The nanobody covers a largely helical surface of an archaeal Fido domain-containing protein, where exposed hydrophobic side chains lie among charged ones and loops form the rim. All structures here are models, and the effects on binding are estimates drawn from them that no experiment has tested.

Target: MRDPRIEYTGSGEYPIKKYELEKLIEYTPRRDSLEIAAYYLKNIILLQAFPDGNHRTALYAVELFLKKNGYSFNYTPEESYEFRKELYSRRLRQYKTYEERPVSVLKEDDNQVFSFCFEFVRSHAG

Starting nanobody: QVQLQESGGGLVQPGGSLRLSCAASGDTFNIIQMGWYRQAPGHQRELVAVKNSGVFTTYTESVKGRFTISRDNARKMVYLQMNSLKPEDTAVYYCNAFARRSGGGGRRFADYWGQGTQVTVSS

Folding the sequences together gives this model.
């Protein structure tokens, strides 16, 4: 099984949107590991880079990224479900449709969505 | 081992302004996020505004447009400019720093809190 790293630009088996994932990696902020994890959590979901399961894929990618950086990332299925629900609500307030999320989203100061992702990461990293 | 010292609280009339300041000292190199929470009598402590070291900033909805958080990373200071104050803003305001712990054992992250400063908005 391949290790889905945030910096991974894998074969066509995983991402639908290879260009967008390459830009996500290129635009990774030079900041703390928790902030980088929140950036990936936010932007894998917002770009809808995979055919489905983007929330689960983003959470797993963050888990592996944090593990590589010496941190655990633990949450219950209930916490994951509540995260998905709330993030969807905040996402709709920011973006009306999935088609309104081009690569430029990666550079936007999105305080509502990023901050919610950061709070989830900081609360479950250890 | 982060110590936080708040200042700037007080009594103001509705519509007035206050500026809160918080100085961080100690092991400040590992601070990831700083911000302000508040607690009114009979309520749980709630987030007011937080700021990471970059451009990322969050406000609770009820203060958007009226409060501005800023951060001086070189001086390890965080500020909260509070304008157009309302009686509903009356609370004890706490400075918070979220930081990585140095050393090998125990929890990897910690929240540090100031002693709190009272803000009272009275008509």
């Amino acid at each position: 099984m391949r290790d889905p790293r945030i910096e991974y630009t894998g074969s066509g088996e995983y991402p639908i949107k290879k260009y967008e994932l390459e830009k996500l990696i290129e635009y990774t902020p030079r900041r703390d590991s928790l902030e980088i994890a929140a950036y990936y959590l936010k932007n894998i979901i917002l770009l809808q880079a995979f055919p489905d399961g983007n929330h689960r894929t983003a959470l797993y990618a963050v888990e592996l990224f944090l593990k590589k950086n010496g941190y655990s990332f633990n949450y219950t299925p209930e916490e994951s479900y509540e995260f998905r629900k709330e993030l969807y609500s905040r996402r709709l307030r920011q973006y009306k449709t999935y088609e309104e999320r081009p690569v430029s989203v990666l550079k936007e100061d999105d305080n509502q969505v990023f901050s919610f992702c950061f709070e989830f990461v900081r609360s479950h990293a250890g | 081992q982060v110590q936080l010292q708040e200042s700037g609280g007080g009594l103001v009339q509705p519509g007035g302004s206050l500026r809160l300041s918080c100085a961080a000292s100690g092991d400040t190199f590992n601070i990831i996020q700083m911000g302000w929470y508040r607690q009114a009598p009979g309520h749980q402590r709630e987030l007011v505004a937080v700021k990471n070291s970059g451009v990322f900033t969050t406000y609770t909805e009820s203060v958007k447009g009226r409060f501005t958080i800023s951060r001086d990373n070189a001086r390890k200071m965080v500020y909260l400019q509070m304008n157009s104050l309302k009686p509903e803003d009356t609370a004890v305001y706490y400075c918070n720093a979220f930081a990585r712990r140095s050393g090998g054992g125990g929890r990897r992250f910690a929240d540090y809190w100031g002693q709190g400063t009272q803000v009272t908005v009275s008509s």

Numbering runs sequentially along each chain and follows no antibody convention.

At the outset, the binder's CDR1 residues Ile32 and Gln33 rest against the target's Phe118, while Asn52 and Ser53 in CDR2 hydrogen-bond to the target's Glu35. CDR3 covers the target's Leu34 with Phe98 and Phe109, and forms salt bridges from Arg100 to the target's Asp32 and from Asp111 to its Arg122. This is the first working design. Each variant is built on the working design and compared with it, and all mutations are in the binder.

The first variant changes serine 53 to alanine and asparagine 96 to aspartate, and is predicted to be strongly deleterious. Alanine lacks the hydroxyl with which Ser53 bonds to the target's Glu35, and aspartate puts a charge where Asn96 only grazes the target's Arg122. No reliable binding mode emerges, and either mutation could be responsible.

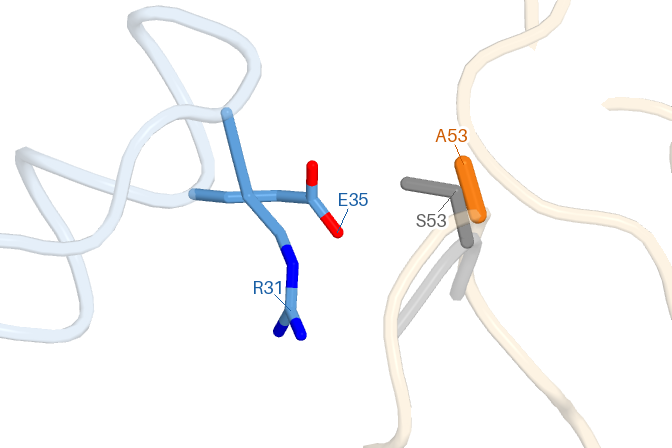
Serine 53 to alanine, overlaid on the earlier pose near the target's Arg31 and Glu35, with the old side chain gray, the new one orange and target residues blue. Only one of the repeated predictions is pictured each time, with dashes for its possible hydrogen bonds; some don't hold up in repeat predictions, and the text doesn't count them.

Threonine 57 to glutamate, combined with arginine 108 to leucine, is expected to hurt badly. Thr57 in CDR2 lies at the fringe, near the target's Asn111 and Ser115. Arg108 in CDR3 does more, hydrogen-bonding to the backbone of the target's Gly70 and lying against Tyr71 and Gly126. Leucine's side chain cannot form such a bond, though the placement is too uncertain to show which mutation matters.

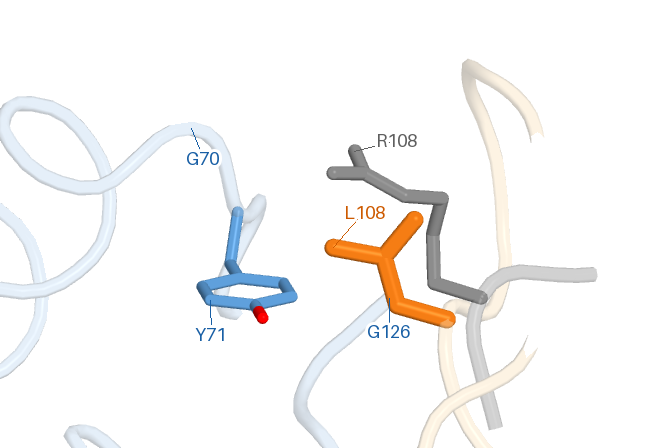
Arginine 108 to leucine, overlaid on the earlier pose beside the target's Gly70, Tyr71 and Gly126.

With glutamine 33 to arginine, the modelled interface deteriorates sharply. Gln33 touches the target's Phe118 and hydrogen-bonds to its Arg122. The mutation brings a positive charge close to that arginine, which may be why the model cannot settle on a complex.

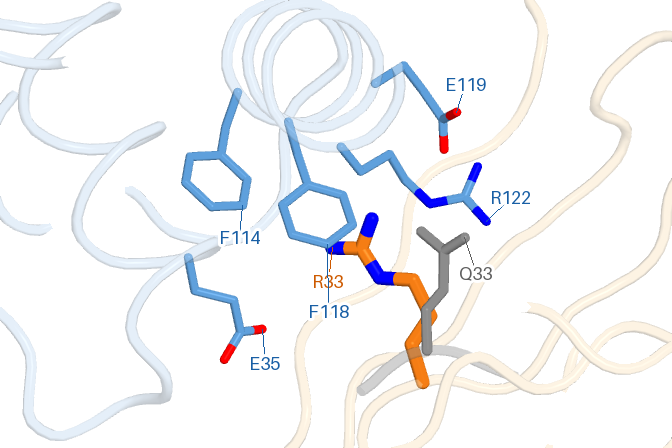
Glutamine 33 to arginine, with the target's Glu35, Phe118, Glu119 and Arg122.

Arginine 108 to phenylalanine is predicted to be highly deleterious. A ring might in principle stack on the target's Tyr71, but it offers no donor to the Gly70 backbone, and the binder has no dependable pose. This single mutation suggests that the loop rim calls for more than hydrophobic bulk.

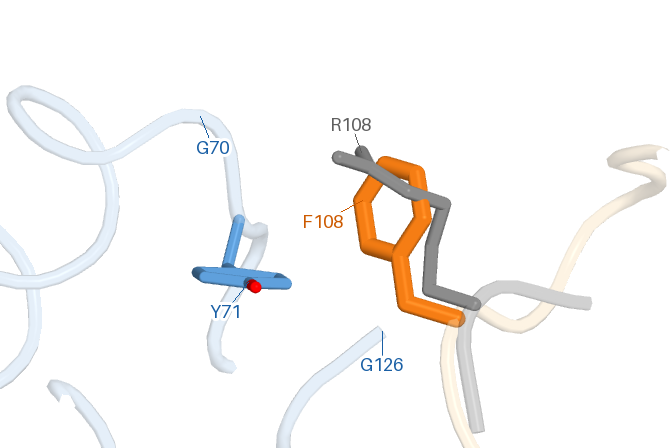
Arginine 108 to phenylalanine, overlaid on the earlier pose near the target's Gly70, Tyr71 and Gly126.

Changing serine 53 to glutamate and valine 55 to aspartate is expected to hurt greatly. Ser53 is a hydrogen-bond partner of the target's Glu35, and Val55 brushes the target's Arg31 and Asp109. Each new carboxylate would therefore have an acidic neighbor. Repulsion is plausible, but no trustworthy pose is available to confirm it.

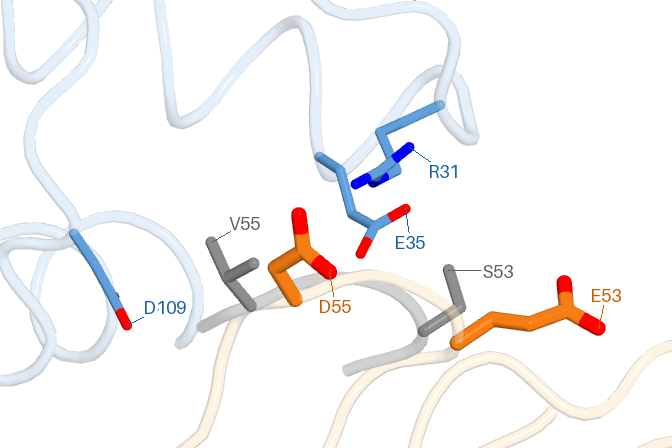
Serine 53 to glutamate and valine 55 to aspartate, with the target's Arg31, Glu35 and Asp109.

With glutamine 33 to tyrosine, the modelled interface improves markedly. Position 33 gives up its hydrogen bond to the target's Arg122 and bonds instead to Asp32 and Glu35, while the ring lies against Glu35 and Phe118. Tyrosine appears to suit this mixed site, offering an aromatic face to the phenylalanine and a donor to the acids. The binder also shifts, so that its framework residue Tyr37 hydrogen-bonds to the target's Glu119 and Arg122, although its Ile32 and Asn52 lose contact with Phe118. This variant becomes the working design.

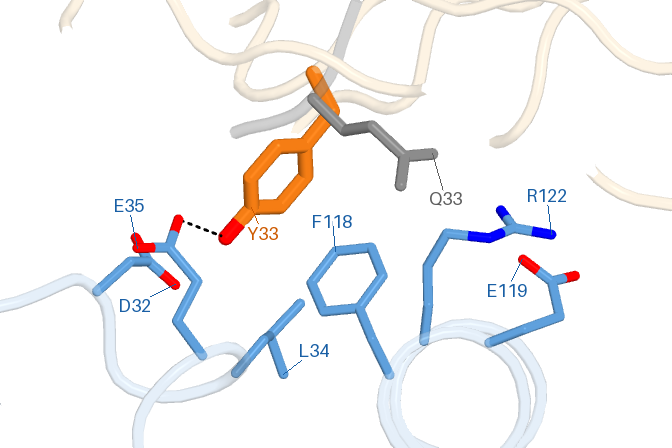
Glutamine 33 to tyrosine, with the target's Asp32, Glu35, Phe118 and Arg122.

Phenylalanine 56 to lysine, together with arginine 100 to asparagine, is predicted to be severely deleterious. Phe56 in CDR2 covers the target's Glu35, Phe114 and Phe118, while Arg100 pairs with the target's Asp32 and hydrogen-bonds to its Tyr71. The variant surrenders an aromatic contact and a salt bridge at once, and yields no credible complex in which to weigh them.

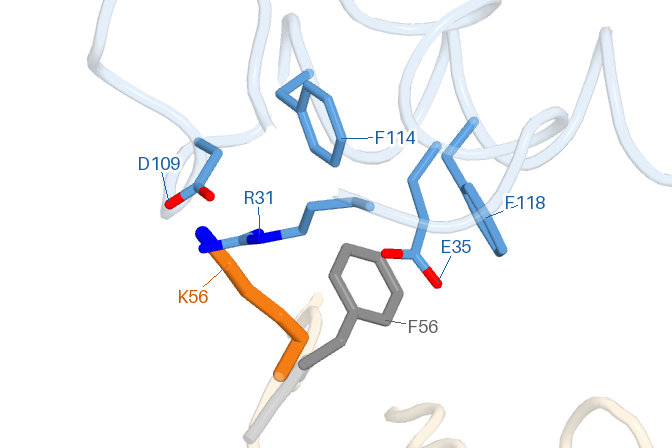
Phenylalanine 56 to lysine, overlaid on the earlier pose near the target's Glu35, Phe114 and Phe118.

Tyrosine 33 to phenylalanine is expected to hurt a great deal. The ring remains, but without the hydroxyl the side chain cannot bond to the target's Asp32 and Glu35, and the pose becomes uncertain. Since nothing else differs, the hydroxyl seems central to what tyrosine contributes.

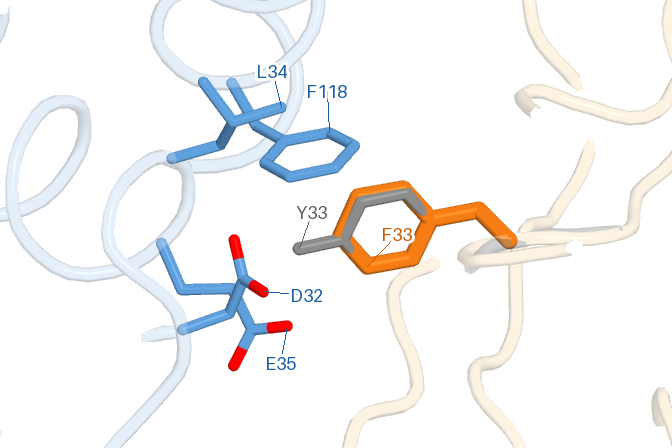
Tyrosine 33 to phenylalanine, overlaid on the earlier pose with the target's Asp32, Glu35 and Phe118.

For phenylalanine 56 to threonine, the predicted effect is strongly deleterious. The short, branched side chain probably cannot span the target's Phe114 and Phe118 as the ring does, and the model finds no convincing placement. Here position 56 is shown to matter on its own.

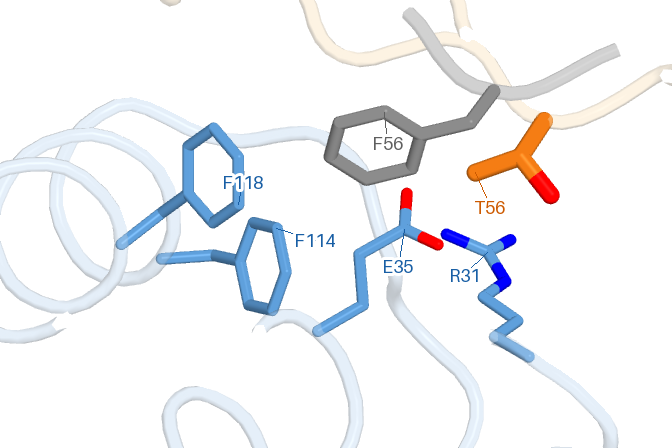
Phenylalanine 56 to threonine, with the target's Glu35, Phe114 and Phe118.

When asparagine 52 to arginine is paired with aspartate 111 to serine, the modelled interface deteriorates greatly. Asn52 by now only skims the target's Glu35, whereas Asp111 forms a salt bridge with the target's Arg122. Serine removes that charge pairing and arginine may crowd CDR2, but with the binding mode unresolved their shares are unknown.

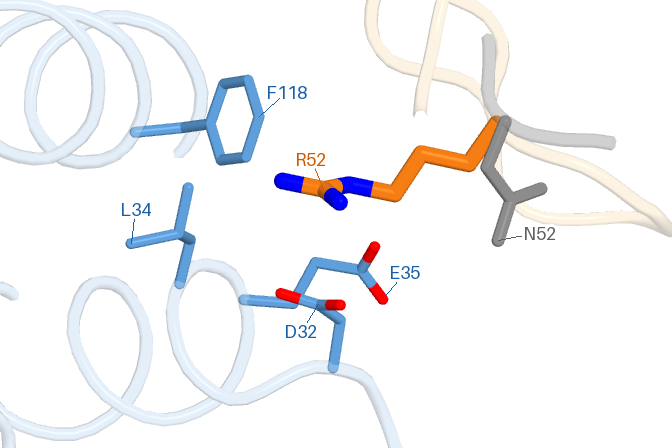
Asparagine 52 to arginine, overlaid on the earlier pose near the target's Asp32, Glu35 and Phe118.

Asparagine 52 to glycine with valine 55 to serine is expected to help, by a clear margin. Gly52 drops the marginal contact with the target's Glu35, and Ser55 just reaches the target's Arg31, where valine had no persistent partner. The binder's Lys64 also loses its packing against the target's Asp110. These contacts do not explain the gain. Smaller residues may let CDR2 settle more comfortably, but neither mutation is tested alone, and both pass into the working design.

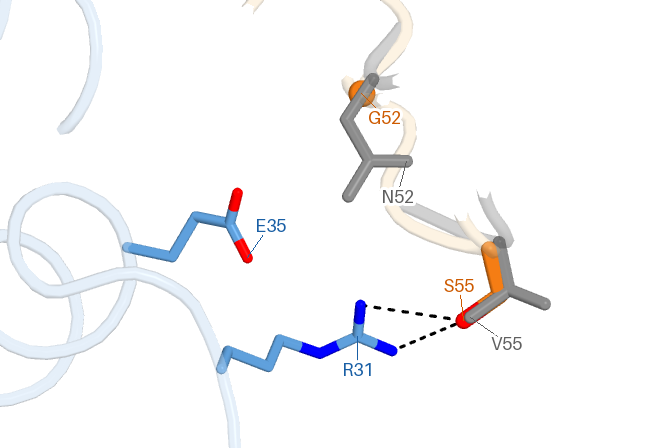
Asparagine 52 to glycine and valine 55 to serine, with the target's Arg31 and Glu35.

Reverting tyrosine 33 to glutamine is predicted to be very deleterious. Glutamine still touches the target's Phe118 but bonds to neither Asp32 nor Glu35. The binder shifts, its Ser53 takes up hydrogen bonds to Glu35, and its Tyr37 parts from the target's Glu119 and Arg122. Position 33 thus seems to govern how the framework meets the target.

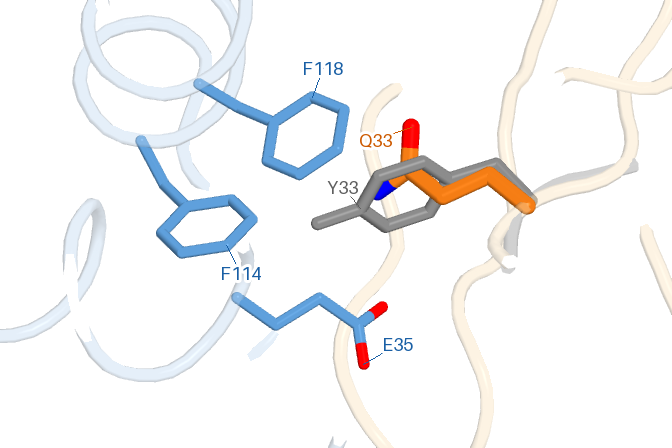
Tyrosine 33 to glutamine, with the old binder overlaid on the new pose beside the target's Glu35, Phe114 and Phe118.

With arginine 108 to leucine and phenylalanine 109 to tryptophan, the modelled interface deteriorates, plainly but not drastically. Leu108 merely touches the target's Gly70, losing the hydrogen bond and the contacts with Tyr71 and Gly126. Trp109 gains a bond to the Gly126 backbone but no longer covers the target's Leu34, and the binder's Arg107 loses its bond to the backbone of Arg122. New contacts elsewhere, from the binder's Tyr33 to Leu34 and Thr58 to Ser115, apparently do not compensate.

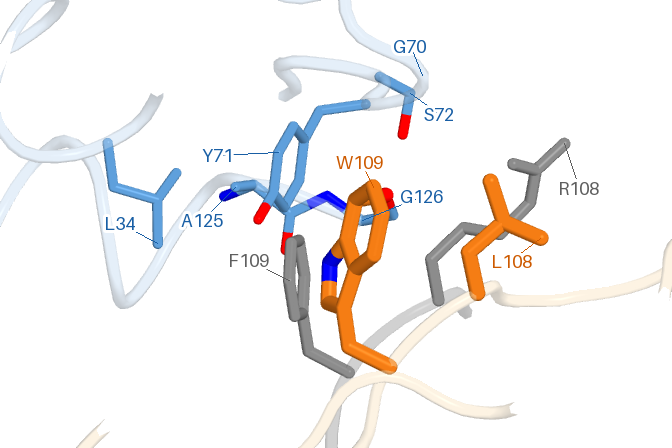
Arginine 108 to leucine and phenylalanine 109 to tryptophan, with the target's Leu34, Gly70, Tyr71 and Gly126.

Phenylalanine 56 to tryptophan is expected to hurt substantially. The larger ring still meets the target's Glu35, Phe114 and Phe118, but loses Arg31, and the binder moves. Its Tyr33 lets go of Glu35 and bonds to the target's Arg122, while its Tyr37 loses the bond to Glu119. Taken with the threonine variant, this suggests a site that needs a ring of a particular size.

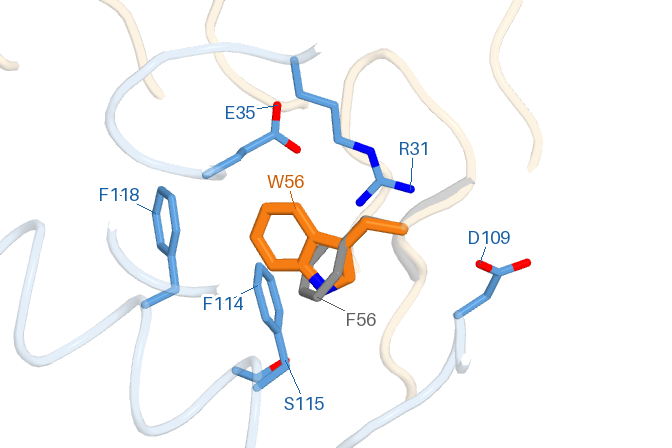
Phenylalanine 56 to tryptophan, with the old binder overlaid on the new pose near the target's Arg31, Glu35, Phe114 and Phe118.

A large deleterious effect is predicted for aspartate 111 to glycine. The salt bridge to the target's Arg122 disappears, and the binder's Arg107 also loses its bonds to the backbone of the target's Arg122 and Ala125, along with its contact with Gly126. The charge pair probably helps hold CDR3 in place, although glycine's flexibility could also loosen the loop.

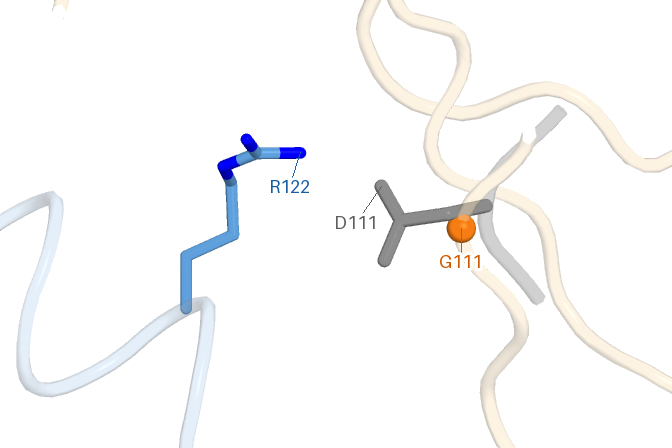
Aspartate 111 to glycine, with the target's Arg122.

Tyrosine 33 to serine makes the modelled interface deteriorate severely. Serine keeps a hydroxyl but touches only the target's Phe118, leaving Ser53 to bond with Glu35. The binder's Tyr37 and Leu47 both lose the target's Glu119. A hydroxyl seems useful here only on a side chain long enough to deliver it to the acids.

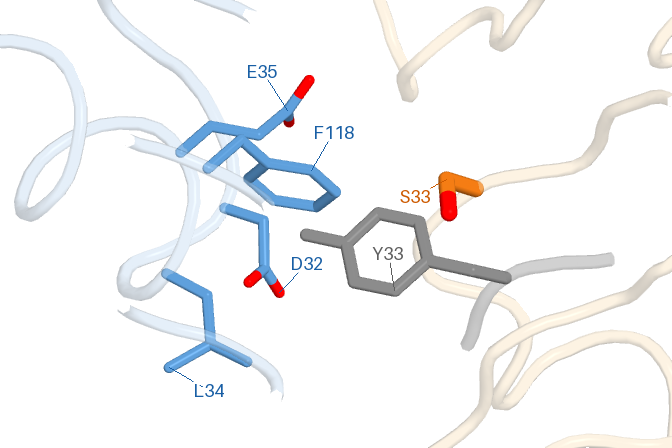
Tyrosine 33 to serine, with the target's Asp32, Glu35 and Phe118.

Tyrosine 33 to histidine, alongside serine 55 to leucine, is expected to hurt heavily. Histidine is aromatic and can donate a hydrogen bond, but may fall short of the target's Asp32 and Glu35. Leucine adds bulk near the target's Arg31. No well-defined pose results, and the two effects cannot be separated.

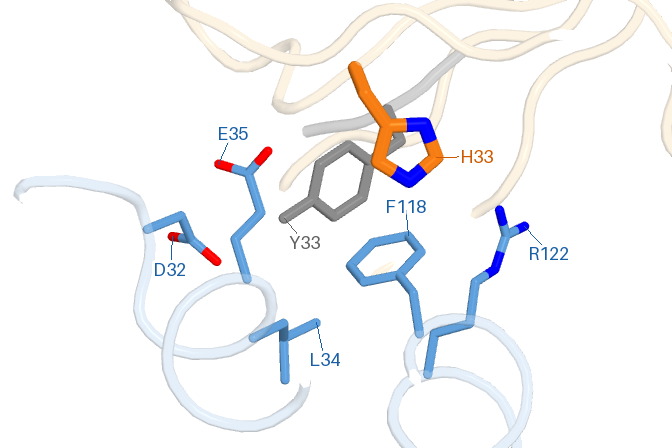
Tyrosine 33 to histidine, with the target's Asp32, Glu35, Phe118 and Arg122.

The best design overall carries glutamine 33 to tyrosine, asparagine 52 to glycine and valine 55 to serine. Its interface is modelled with confidence and is predicted to be far better than the starting one.

Final nanobody: QVQLQESGGGLVQPGGSLRLSCAASGDTFNIIYMGWYRQAPGHQRELVAVKGSGSFTTYTESVKGRFTISRDNARKMVYLQMNSLKPEDTAVYYCNAFARRSGGGGRRFADYWGQGTQVTVSS

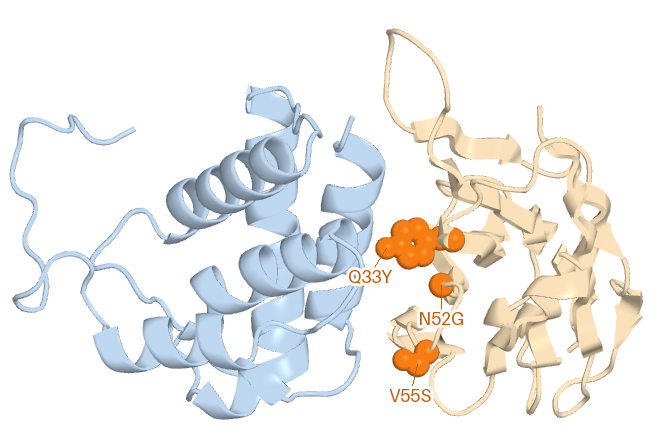
The final complex, with the target pale blue, the binder pale orange and the side chains that differ from the start as orange spheres.

The predictions favor a binder that covers this target's hydrophobic patches while satisfying the charges beside them. At binder position 33 they favor tyrosine, with its ring against the target's Phe118 and its hydroxyl reaching Asp32 and Glu35, in a pose that brings the binder's Tyr37 to Glu119 and Arg122. Position 56 does best with phenylalanine over the target's Phe114 and Phe118, and the small pair Gly52 and Ser55 is preferred nearby. In CDR3, the models favor an acid at 111 opposite the target's Arg122 and arginine at 108 against the loop backbone. Phe98 and Phe109 cover the target's Leu34 and Arg100 bonds to its Tyr71, though none of these is tested singly. The changes to avoid are those that strip the hydroxyl or the reach from position 33, shrink or enlarge the ring at 56, make 108 hydrophobic or remove the charge at 111.